This site on acylphosphatase poses a mixed chemical problem. Leucine, proline and phenylalanine side chains form a nonpolar patch, with glutamate and arginine close by. A binder has to cover the patch without stripping water from charged groups that it cannot pair.

Target sequence: MVPEYPFMDDGRVLIEVRVCGRVQGVFFRQFTKNTAQELGIVGYARNLSDGCVQVLAEGPKQFVDAFVQRLRVGPPLSRVDSLDVEWKQPSGEFTSFVIRR

Starting nanobody sequence: QVQLQESGGGLVQPGGSLRLSCAASGFTFSSAIMFWVRQAPGEGREWVSSISKIGAITFYADSVKGRFTIARDNVKNTLYLLMDSLKSDDTAVYYCARYRFNPGGSGYSWGQGTQVTVSS

Co-folded model of the target and the binder:
Amino acid sequence: MVPEYPFMDDGRVLIEVRVCGRVQGVFFRQFTKNTAQELGIVGYARNLSDGCVQVLAEGPKQFVDAFVQRLRVGPPLSRVDSLDVEWKQPSGEFTSFVIRR
Amino acid sequence: QVQLQESGGGLVQPGGSLRLSCAASGFTFSSAIMFWVRQAPGEGREWVSSISKIGAITFYADSVKGRFTIARDNVKNTLYLLMDSLKSDDTAVYYCARYRFNPGGSGYSWGQGTQVTVSS
């Protein structure tokens, strides 16, 4: 079974993304925020102590999928070596997209 | 009050073209991602196309890719769907939809629809 876009039936989805590679100190979190704002996505991005970036993103399934694809590319100075997505229950706790410490 | 009013539908022969419009009011149009969805008789709703806030990112269902173009004019608060190479399978009521993030609900608002009929 190949699922169609569930965007009309499911409303919104929440994902947690772990992005690793050359992703700190290259404007990755700012790129992530700008992309999220364009796509109507709420959540946050923060640097992890192991050099990865953690991203939480909530929004319509289709736009969240596009967001992930944009993160795989990243900003010009980055190199995304891995990107792992975990699907979560929508929390409703976010109202905007922010960069966290 | 959010209002979405589609227009531009009609009867057209296969291979023909139409431009649908969706006039938006009651919200900040440039802050919303927008969608076209269609519903053929006896079918469920089928997503057609989506567009980001400033129009930089667009999406299309495989069934319309290469034939349909979504566009928006954030000065005129209007969403468009340019349909070329129309087929009988494109016959449906076409709706525009707005998504605004709403923690307590789905976030979607819908227009009334405009009928597109592709028939010889």
């Amino acid at each position: 079974m190949v699922p169609e876009y569930p965007f009309m039936d499911d409303g919104r989805v929440l994902i947690e993304v772990r992005v690793c590679g050359r992703v700190q100190g290259v404007f990755f979190r700012q790129f992530t925020k700008n992309t999220a704002q364009e796509l109507g996505i709420v959540g946050y991005a923060r640097n992890l102590s192991d050099g990865c970036v953690q991203v939480l993103a909530e929004g319509p399934k289709q736009f969240v999928d596009a967001f992930v694809q944009r993160l795989r590319v990243g900003p010009p100075l980055s190199r995304v070596d891995s990107l792992d997505v975990e699907w979560k229950q929508p929390s409703g706790e976010f109202t905007s997209f922010v960069i966290r410490r | 009050q959010v209002q979405l009013q589609e227009s531009g539908g009609g009867l057209v022969q296969p291979g023909g073209s139409l431009r649908l419009s969706c006039a938006a009011s009651g919200f900040t149009f440039s802050s919303a991602i927008m969608f076209w969805v269609r519903q053929a008789p006896g079918e469920g709703r089928e997503w057609v196309s989506s567009i980001s806030k400033i129009g930089a990112i667009t999406f299309y269902a495989d069934s319309v890719k290469g034939r349909f173009t979504i566009a928006r004019d954030n000065v005129k608060n209007t969403l468009y769907l340019l349909m070329d190479s129309l087929k009988s399978d494109d016959t449906a009521v076409y709706y525009c939809a707005r998504y605004r993030f709403n923690p307590g609900g789905s976030g979607y608002s819908w227009g009334q629809g405009t009928q597109v009929t592709v028939s010889s």

All structures and changes in binding here come from computational prediction, and none is measured. Numbering is sequential along each chain and follows no antibody scheme. Every mutation is in the nanobody, and each variant is compared with the parent sequence, the best design up to that point.

## Phe35→Arg

Phe35→Arg, in CDR1, leaves the ranking essentially unchanged. The phenylalanine rests against target Phe7 and Phe63. Arginine keeps the Phe7 contact, gives up Phe63 and forms a salt bridge with target Asp10, while CDR3 loses hydrogen bonds to target Arg12 and the Phe7 backbone. The gain and losses plausibly cancel, and the mutation is not kept.

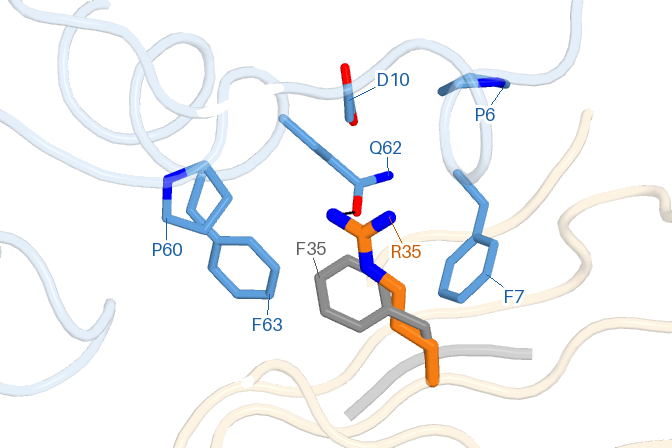
Phe35→Arg near target Phe7, Asp10 and Phe63, with the old side chain gray, the new one orange and target residues blue. These views use one predicted model apiece and draw its polar contacts as dashes; the text follows the consensus of the predictions, so the two can differ.

## Phe59→Tyr

With Phe59→Tyr in CDR2, predicted binding is much weaker. The original ring lies against target Gln62, Phe63 and Ala66, and the variant cannot be placed reliably on the target. The added hydroxyl may lack room or a polar partner against this helix.

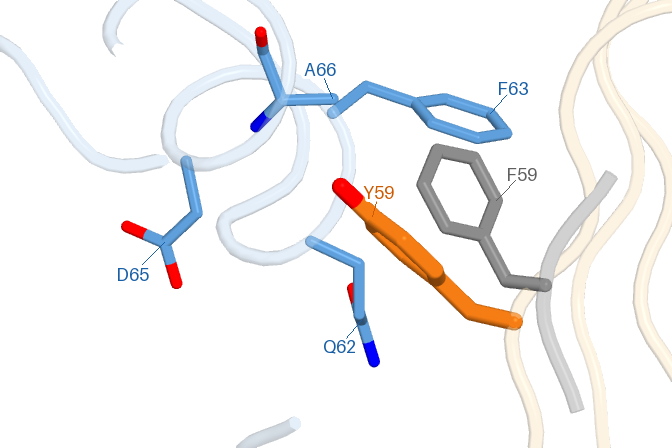
Phe59→Tyr with target Gln62, Phe63, Asp65 and Ala66.

## Lys53→Tyr

The CDR2 variant Lys53→Tyr ranks far lower. Lysine donates a hydrogen bond to the backbone of target Gln37, while its own backbone bonds to target Glu38. No dependable complex emerges for the variant. A rigid ring probably cannot reproduce the reach of the flexible amine, and it may disturb the loop.

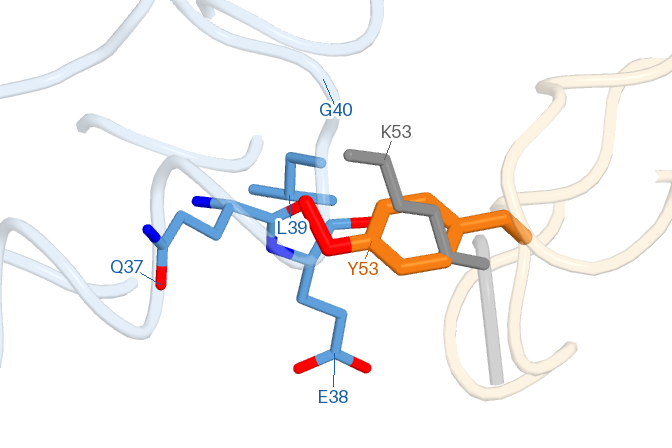
Lys53→Tyr beside target Gln37, Glu38, Leu39 and Gly40.

## Ser52→Lys

The modelled interface deteriorates sharply with Ser52→Lys in CDR2. Serine sits against target Glu38 and hydrogen-bonds to it. Lysine could in principle pair with that carboxylate, yet the binding arrangement becomes uncertain, suggesting that fit matters more here than complementary charge.

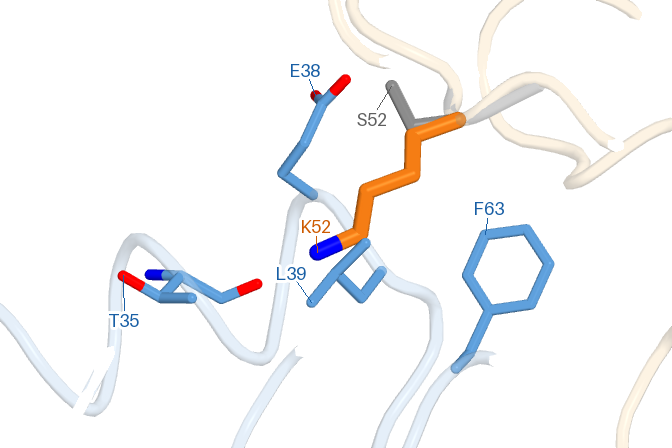
Ser52→Lys laid onto the parent's pose, with target Thr35, Glu38, Leu39 and Phe63.

## Ile33→Glu and Phe101→Val

Combining Ile33→Glu in CDR1 with Phe101→Val in CDR3 puts the variant far behind in the prediction. In the parent, Ile33 touches target Pro60 and Phe63, and Phe101 meets target Arg12, Val42 and Glu58. Burying a carboxylate on the nonpolar patch could be costly, but this variant has no trustworthy geometry and does not separate the mutations.

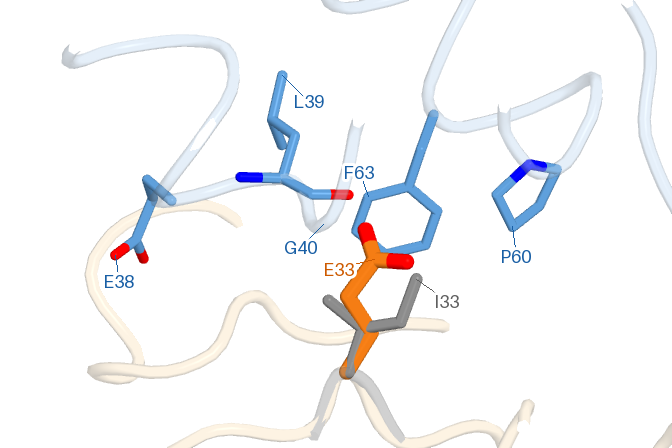
Ile33→Glu superimposed on the parent's pose, near target Leu39, Pro60 and Phe63.

## Ile33→Met and Ser50→Glu

Ile33→Met together with Ser50→Glu in CDR2 gives much weaker predicted binding. Both original residues contact target Phe63, and Ser50 also hydrogen-bonds to target Gln62. The prediction settles on no clear complex. The longer methionine, a charge beside the aromatic ring, or both could be responsible.

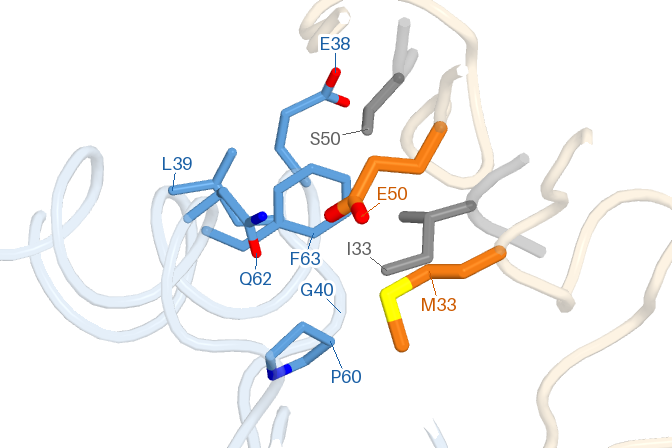
Ile33→Met and Ser50→Glu with target Pro60, Gln62 and Phe63.

## Ile54→Ser and Ile57→Tyr

With Ile54→Ser and Ile57→Tyr, both in CDR2, the modelled interface improves greatly. Position 54 keeps its backbone hydrogen bond to target Glu38 and trades nonpolar contact for a side-chain hydrogen bond to the same residue. Where Ile57 touches only target Leu39, tyrosine spans Glu38, Leu39 and Arg70 and hydrogen-bonds to the arginine.

Hydroxyls seem well suited to this charged rim, enough to outweigh the loss of hydrogen bonds from nanobody Ser50 and Tyr108. Credit belongs to the pair, and both mutations enter the parent sequence.

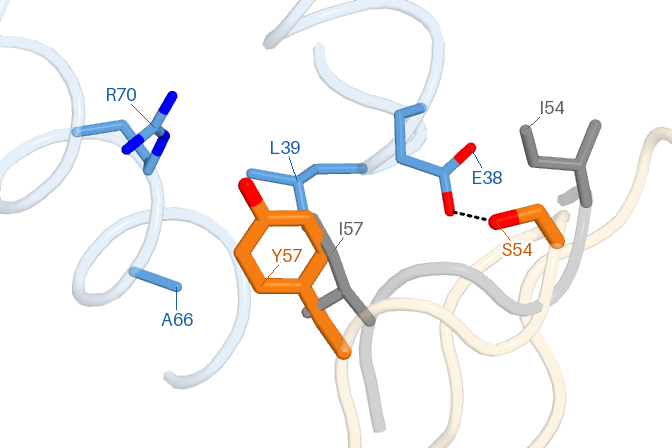
Ile54→Ser and Ile57→Tyr with target Glu38, Leu39, Ala66 and Arg70.

## Ile33→Phe and Ser52→Ile

The variant carrying Ile33→Phe and Ser52→Ile ranks far below the new parent. There, Ile33 fits against target Leu39, Pro60 and Phe63, and Ser52 bonds to target Glu38. Both replacements add bulk, and one removes a hydroxyl. Crowding is a reasonable guess, though the variant's placement is too uncertain to confirm it.

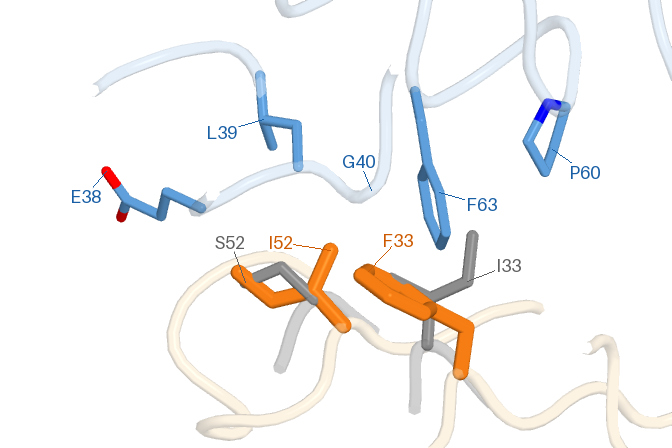
Ile33→Phe and Ser52→Ile near target Glu38, Leu39, Pro60 and Phe63.

## Tyr57→Leu

Tyr57→Leu makes predicted binding much weaker. Leucine still touches target Leu39 and Arg70, but loses the Glu38 contact and cannot hydrogen-bond to the arginine. A bond from the nanobody's Lys53 backbone to Glu38 also disappears. This supports a role for tyrosine's reach and hydroxyl beyond simple nonpolar coverage.

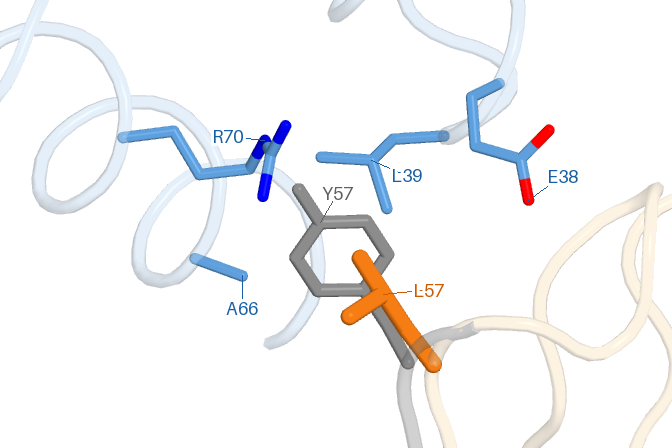
Tyr57→Leu beside target Glu38, Leu39 and Arg70.

## Ser52→Gln

Ser52→Gln comes out far behind in the prediction. Glutamine can donate hydrogen bonds, as serine does to target Glu38, but the variant yields no credible complex. Polarity alone appears insufficient, probably because the space beside the glutamate admits only a short side chain.

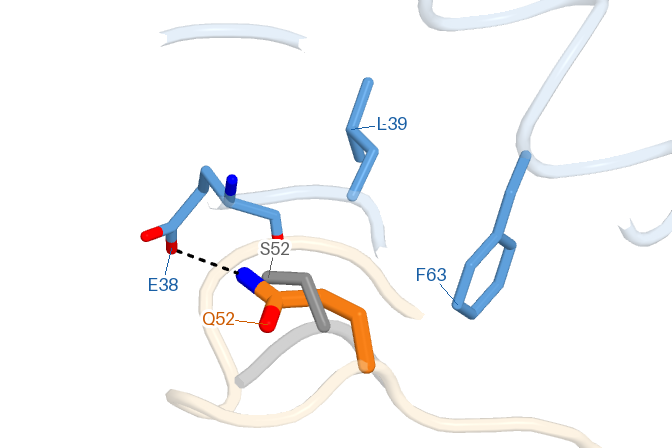
Ser52→Gln with target Glu38, Leu39 and Phe63.

## Ser54→Thr and Tyr57→Leu

Pairing Ser54→Thr with Tyr57→Leu makes the modelled interface deteriorate severely. Threonine preserves serine's hydrogen bonds to target Glu38, whereas leucine now touches only target Leu39. Since Tyr57→Leu alone causes a large drop, it is the likelier cause, and threonine does not compensate.

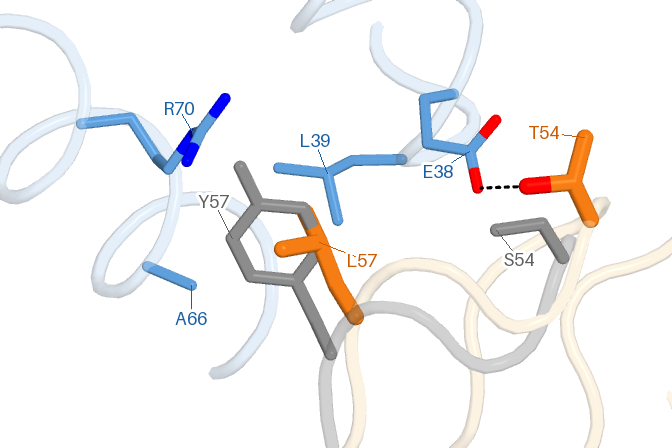
Ser54→Thr and Tyr57→Leu near target Glu38, Leu39 and Arg70.

## Ser52→Asn and Phe59→Tyr

Predicted binding is far weaker with Ser52→Asn and Phe59→Tyr. In the parent, serine bonds to target Glu38 and phenylalanine covers target Phe63 and Ala66. The variant's contacts cannot be read reliably. Phe59→Tyr is damaging by itself in the starting sequence, so this result says little about asparagine.

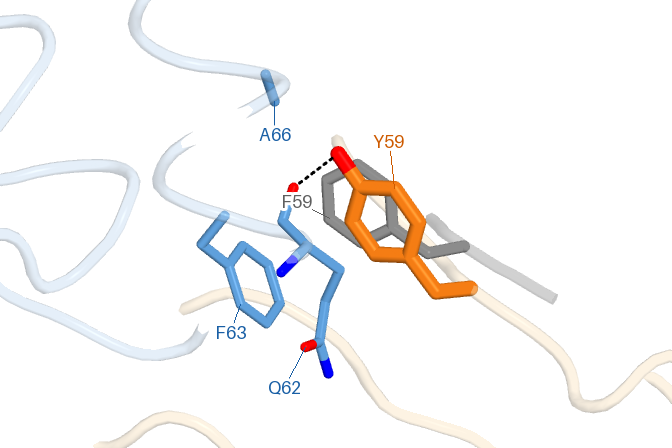
Phe59→Tyr beside target Gln62, Phe63 and Ala66.

## Ser50→Arg and Tyr57→Glu

Together, Ser50→Arg and Tyr57→Glu rank much lower. Arginine brings bulk and charge to where serine meets target Phe63. Glutamate might pair with target Arg70, but sacrifices the ring that covers Leu39 and approaches the like charge of Glu38. With no well-defined complex, either explanation remains possible.

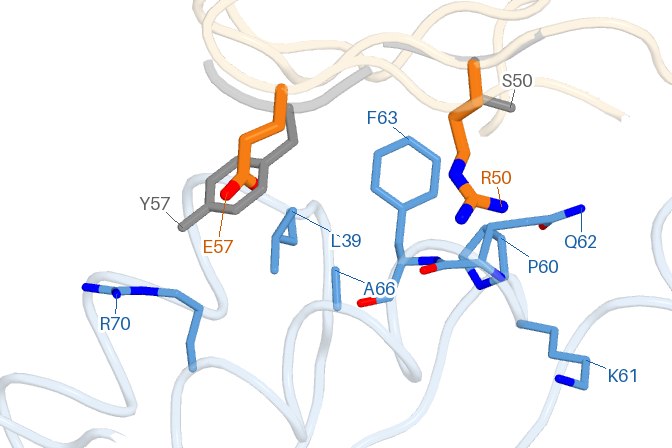
Ser50→Arg and Tyr57→Glu laid onto the parent's pose, with target Leu39, Gln62, Phe63 and Arg70.

## Tyr108→Leu

Tyr108→Leu, in CDR3, comes out ahead in the prediction. The tyrosine only grazes target Met8, Asp9 and Pro60. Leucine settles against Met8, and nanobody framework residue Trp47 regains contact with target Phe7. A smaller nonpolar side chain may let this target loop sit more snugly. The mutation joins the parent sequence.

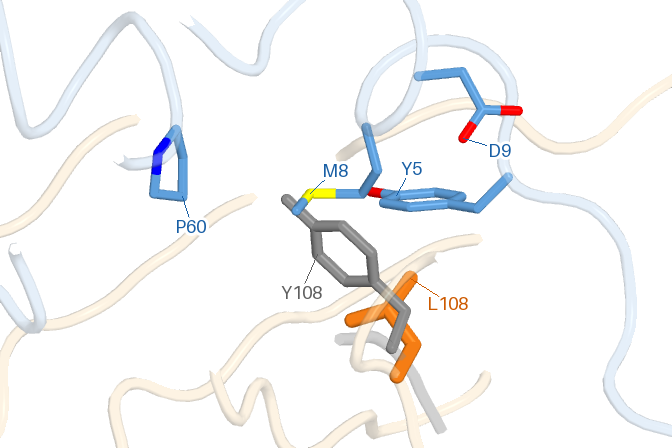
Tyr108→Leu with target Tyr5, Met8, Asp9 and Pro60.

## Ile33→Val

With Ile33→Val, predicted binding is weaker. Valine retains contact with target Leu39 and Phe63 but no longer reaches Pro60. Removing a single carbon probably leaves the patch less well filled, and a new contact between nanobody Phe59 and target Leu39 does not make up for it. Isoleucine stays.

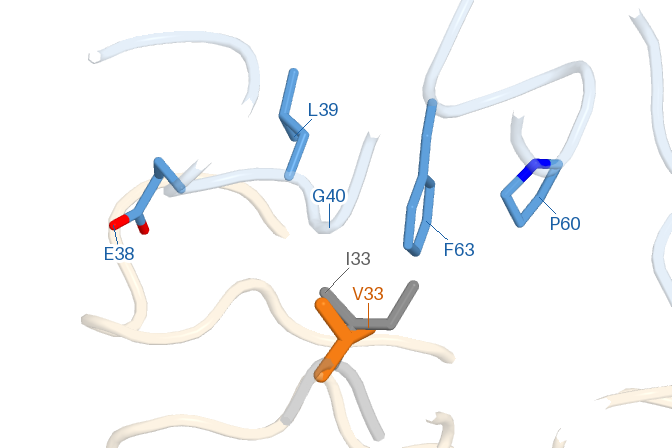
Ile33→Val near target Leu39, Pro60 and Phe63.

## Phe101→Val

On its own, Phe101→Val ranks higher and is carried forward. Valine keeps the contact with target Val42, leaves Arg12 and Glu58, and picks up Thr95. Nanobody Pro103 shifts from target Gly92 to Thr95, and nanobody Ile33 gains target Gly40, although CDR3 loses backbone hydrogen bonds to Arg12.

The smaller residue appears to let the loop seat differently. The result also points to Ile33→Glu as the likely liability in the earlier pairing, though the parent sequence has since changed.

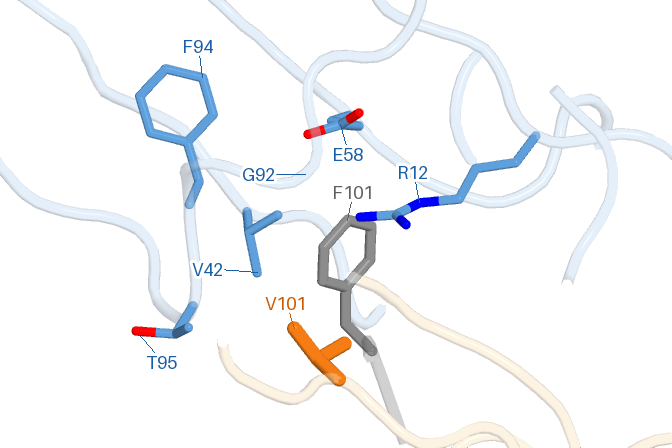
Phe101→Val with target Arg12, Val42, Glu58 and Thr95.

## Ser52→Arg and Tyr57→Arg

The modelled interface deteriorates greatly with Ser52→Arg and Tyr57→Arg. The parent's hydroxyls bond to target Glu38 and Arg70, respectively, while the variant finds no convincing placement. Arginine is probably too large at position 52 and may repel target Arg70 from position 57, but the effects are not separated.

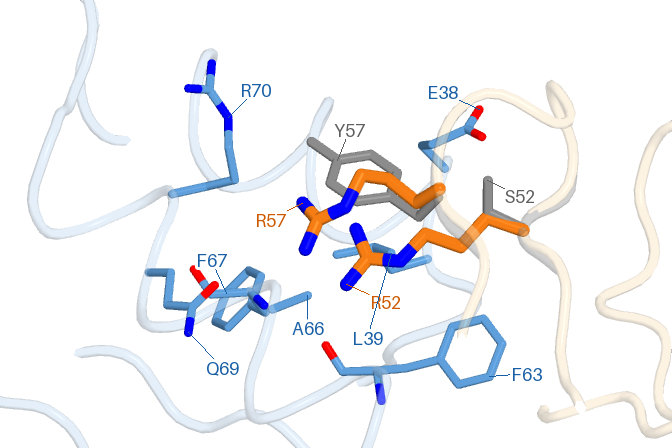
Ser52→Arg and Tyr57→Arg superimposed on the parent's pose, near target Glu38, Leu39 and Arg70.

## What the predictions favor

The best design carries Ile54→Ser, Ile57→Tyr, Phe101→Val and Tyr108→Leu. It ranks far above the start, and its interface is predicted with confidence.

Final sequence: QVQLQESGGGLVQPGGSLRLSCAASGFTFSSAIMFWVRQAPGEGREWVSSISKSGAYTFYADSVKGRFTIARDNVKNTLYLLMDSLKSDDTAVYYCARYRVNPGGSGLSWGQGTQVTVSS

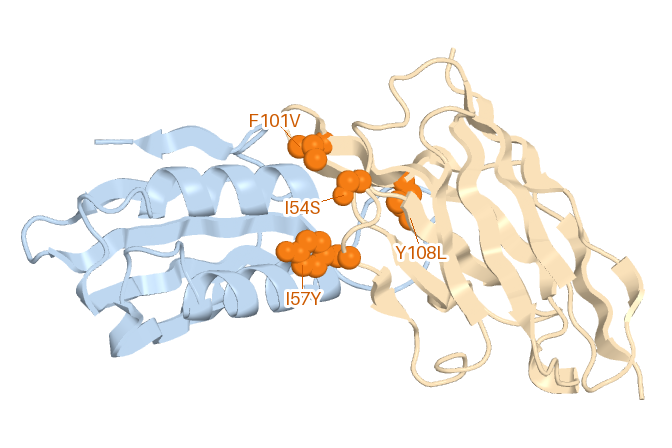
The final complex, with the target pale blue, the nanobody pale orange and side chains that differ from the start as orange spheres.

The predictions favor a closely fitted nonpolar center. Nanobody Ile33, Phe35 and Phe59 gather around target Phe63, with the small Ser50 alongside. Shortening position 33 or adding a hydroxyl at 59 is unfavorable, whereas position 35 tolerates arginine. Charges at 33 and 50 look risky, although they appear only in paired mutations.

At the rim, target Glu38 is best met by Ser52, Ser54 and the CDR2 backbone, with nanobody Lys53 bonding to target Gln37 and nanobody Tyr57 reaching across target Leu39 to Arg70. The changes to avoid here are longer side chains at 52, even of complementary charge, tyrosine at 53, and loss of the tyrosine at 57.

In CDR3, the predictions prefer compact aliphatic side chains to the original rings: valine at 101 against target Val42 and Thr95, and leucine at 108 beside the target loop bearing Phe7 and Met8, where it contacts Phe7 in the final model.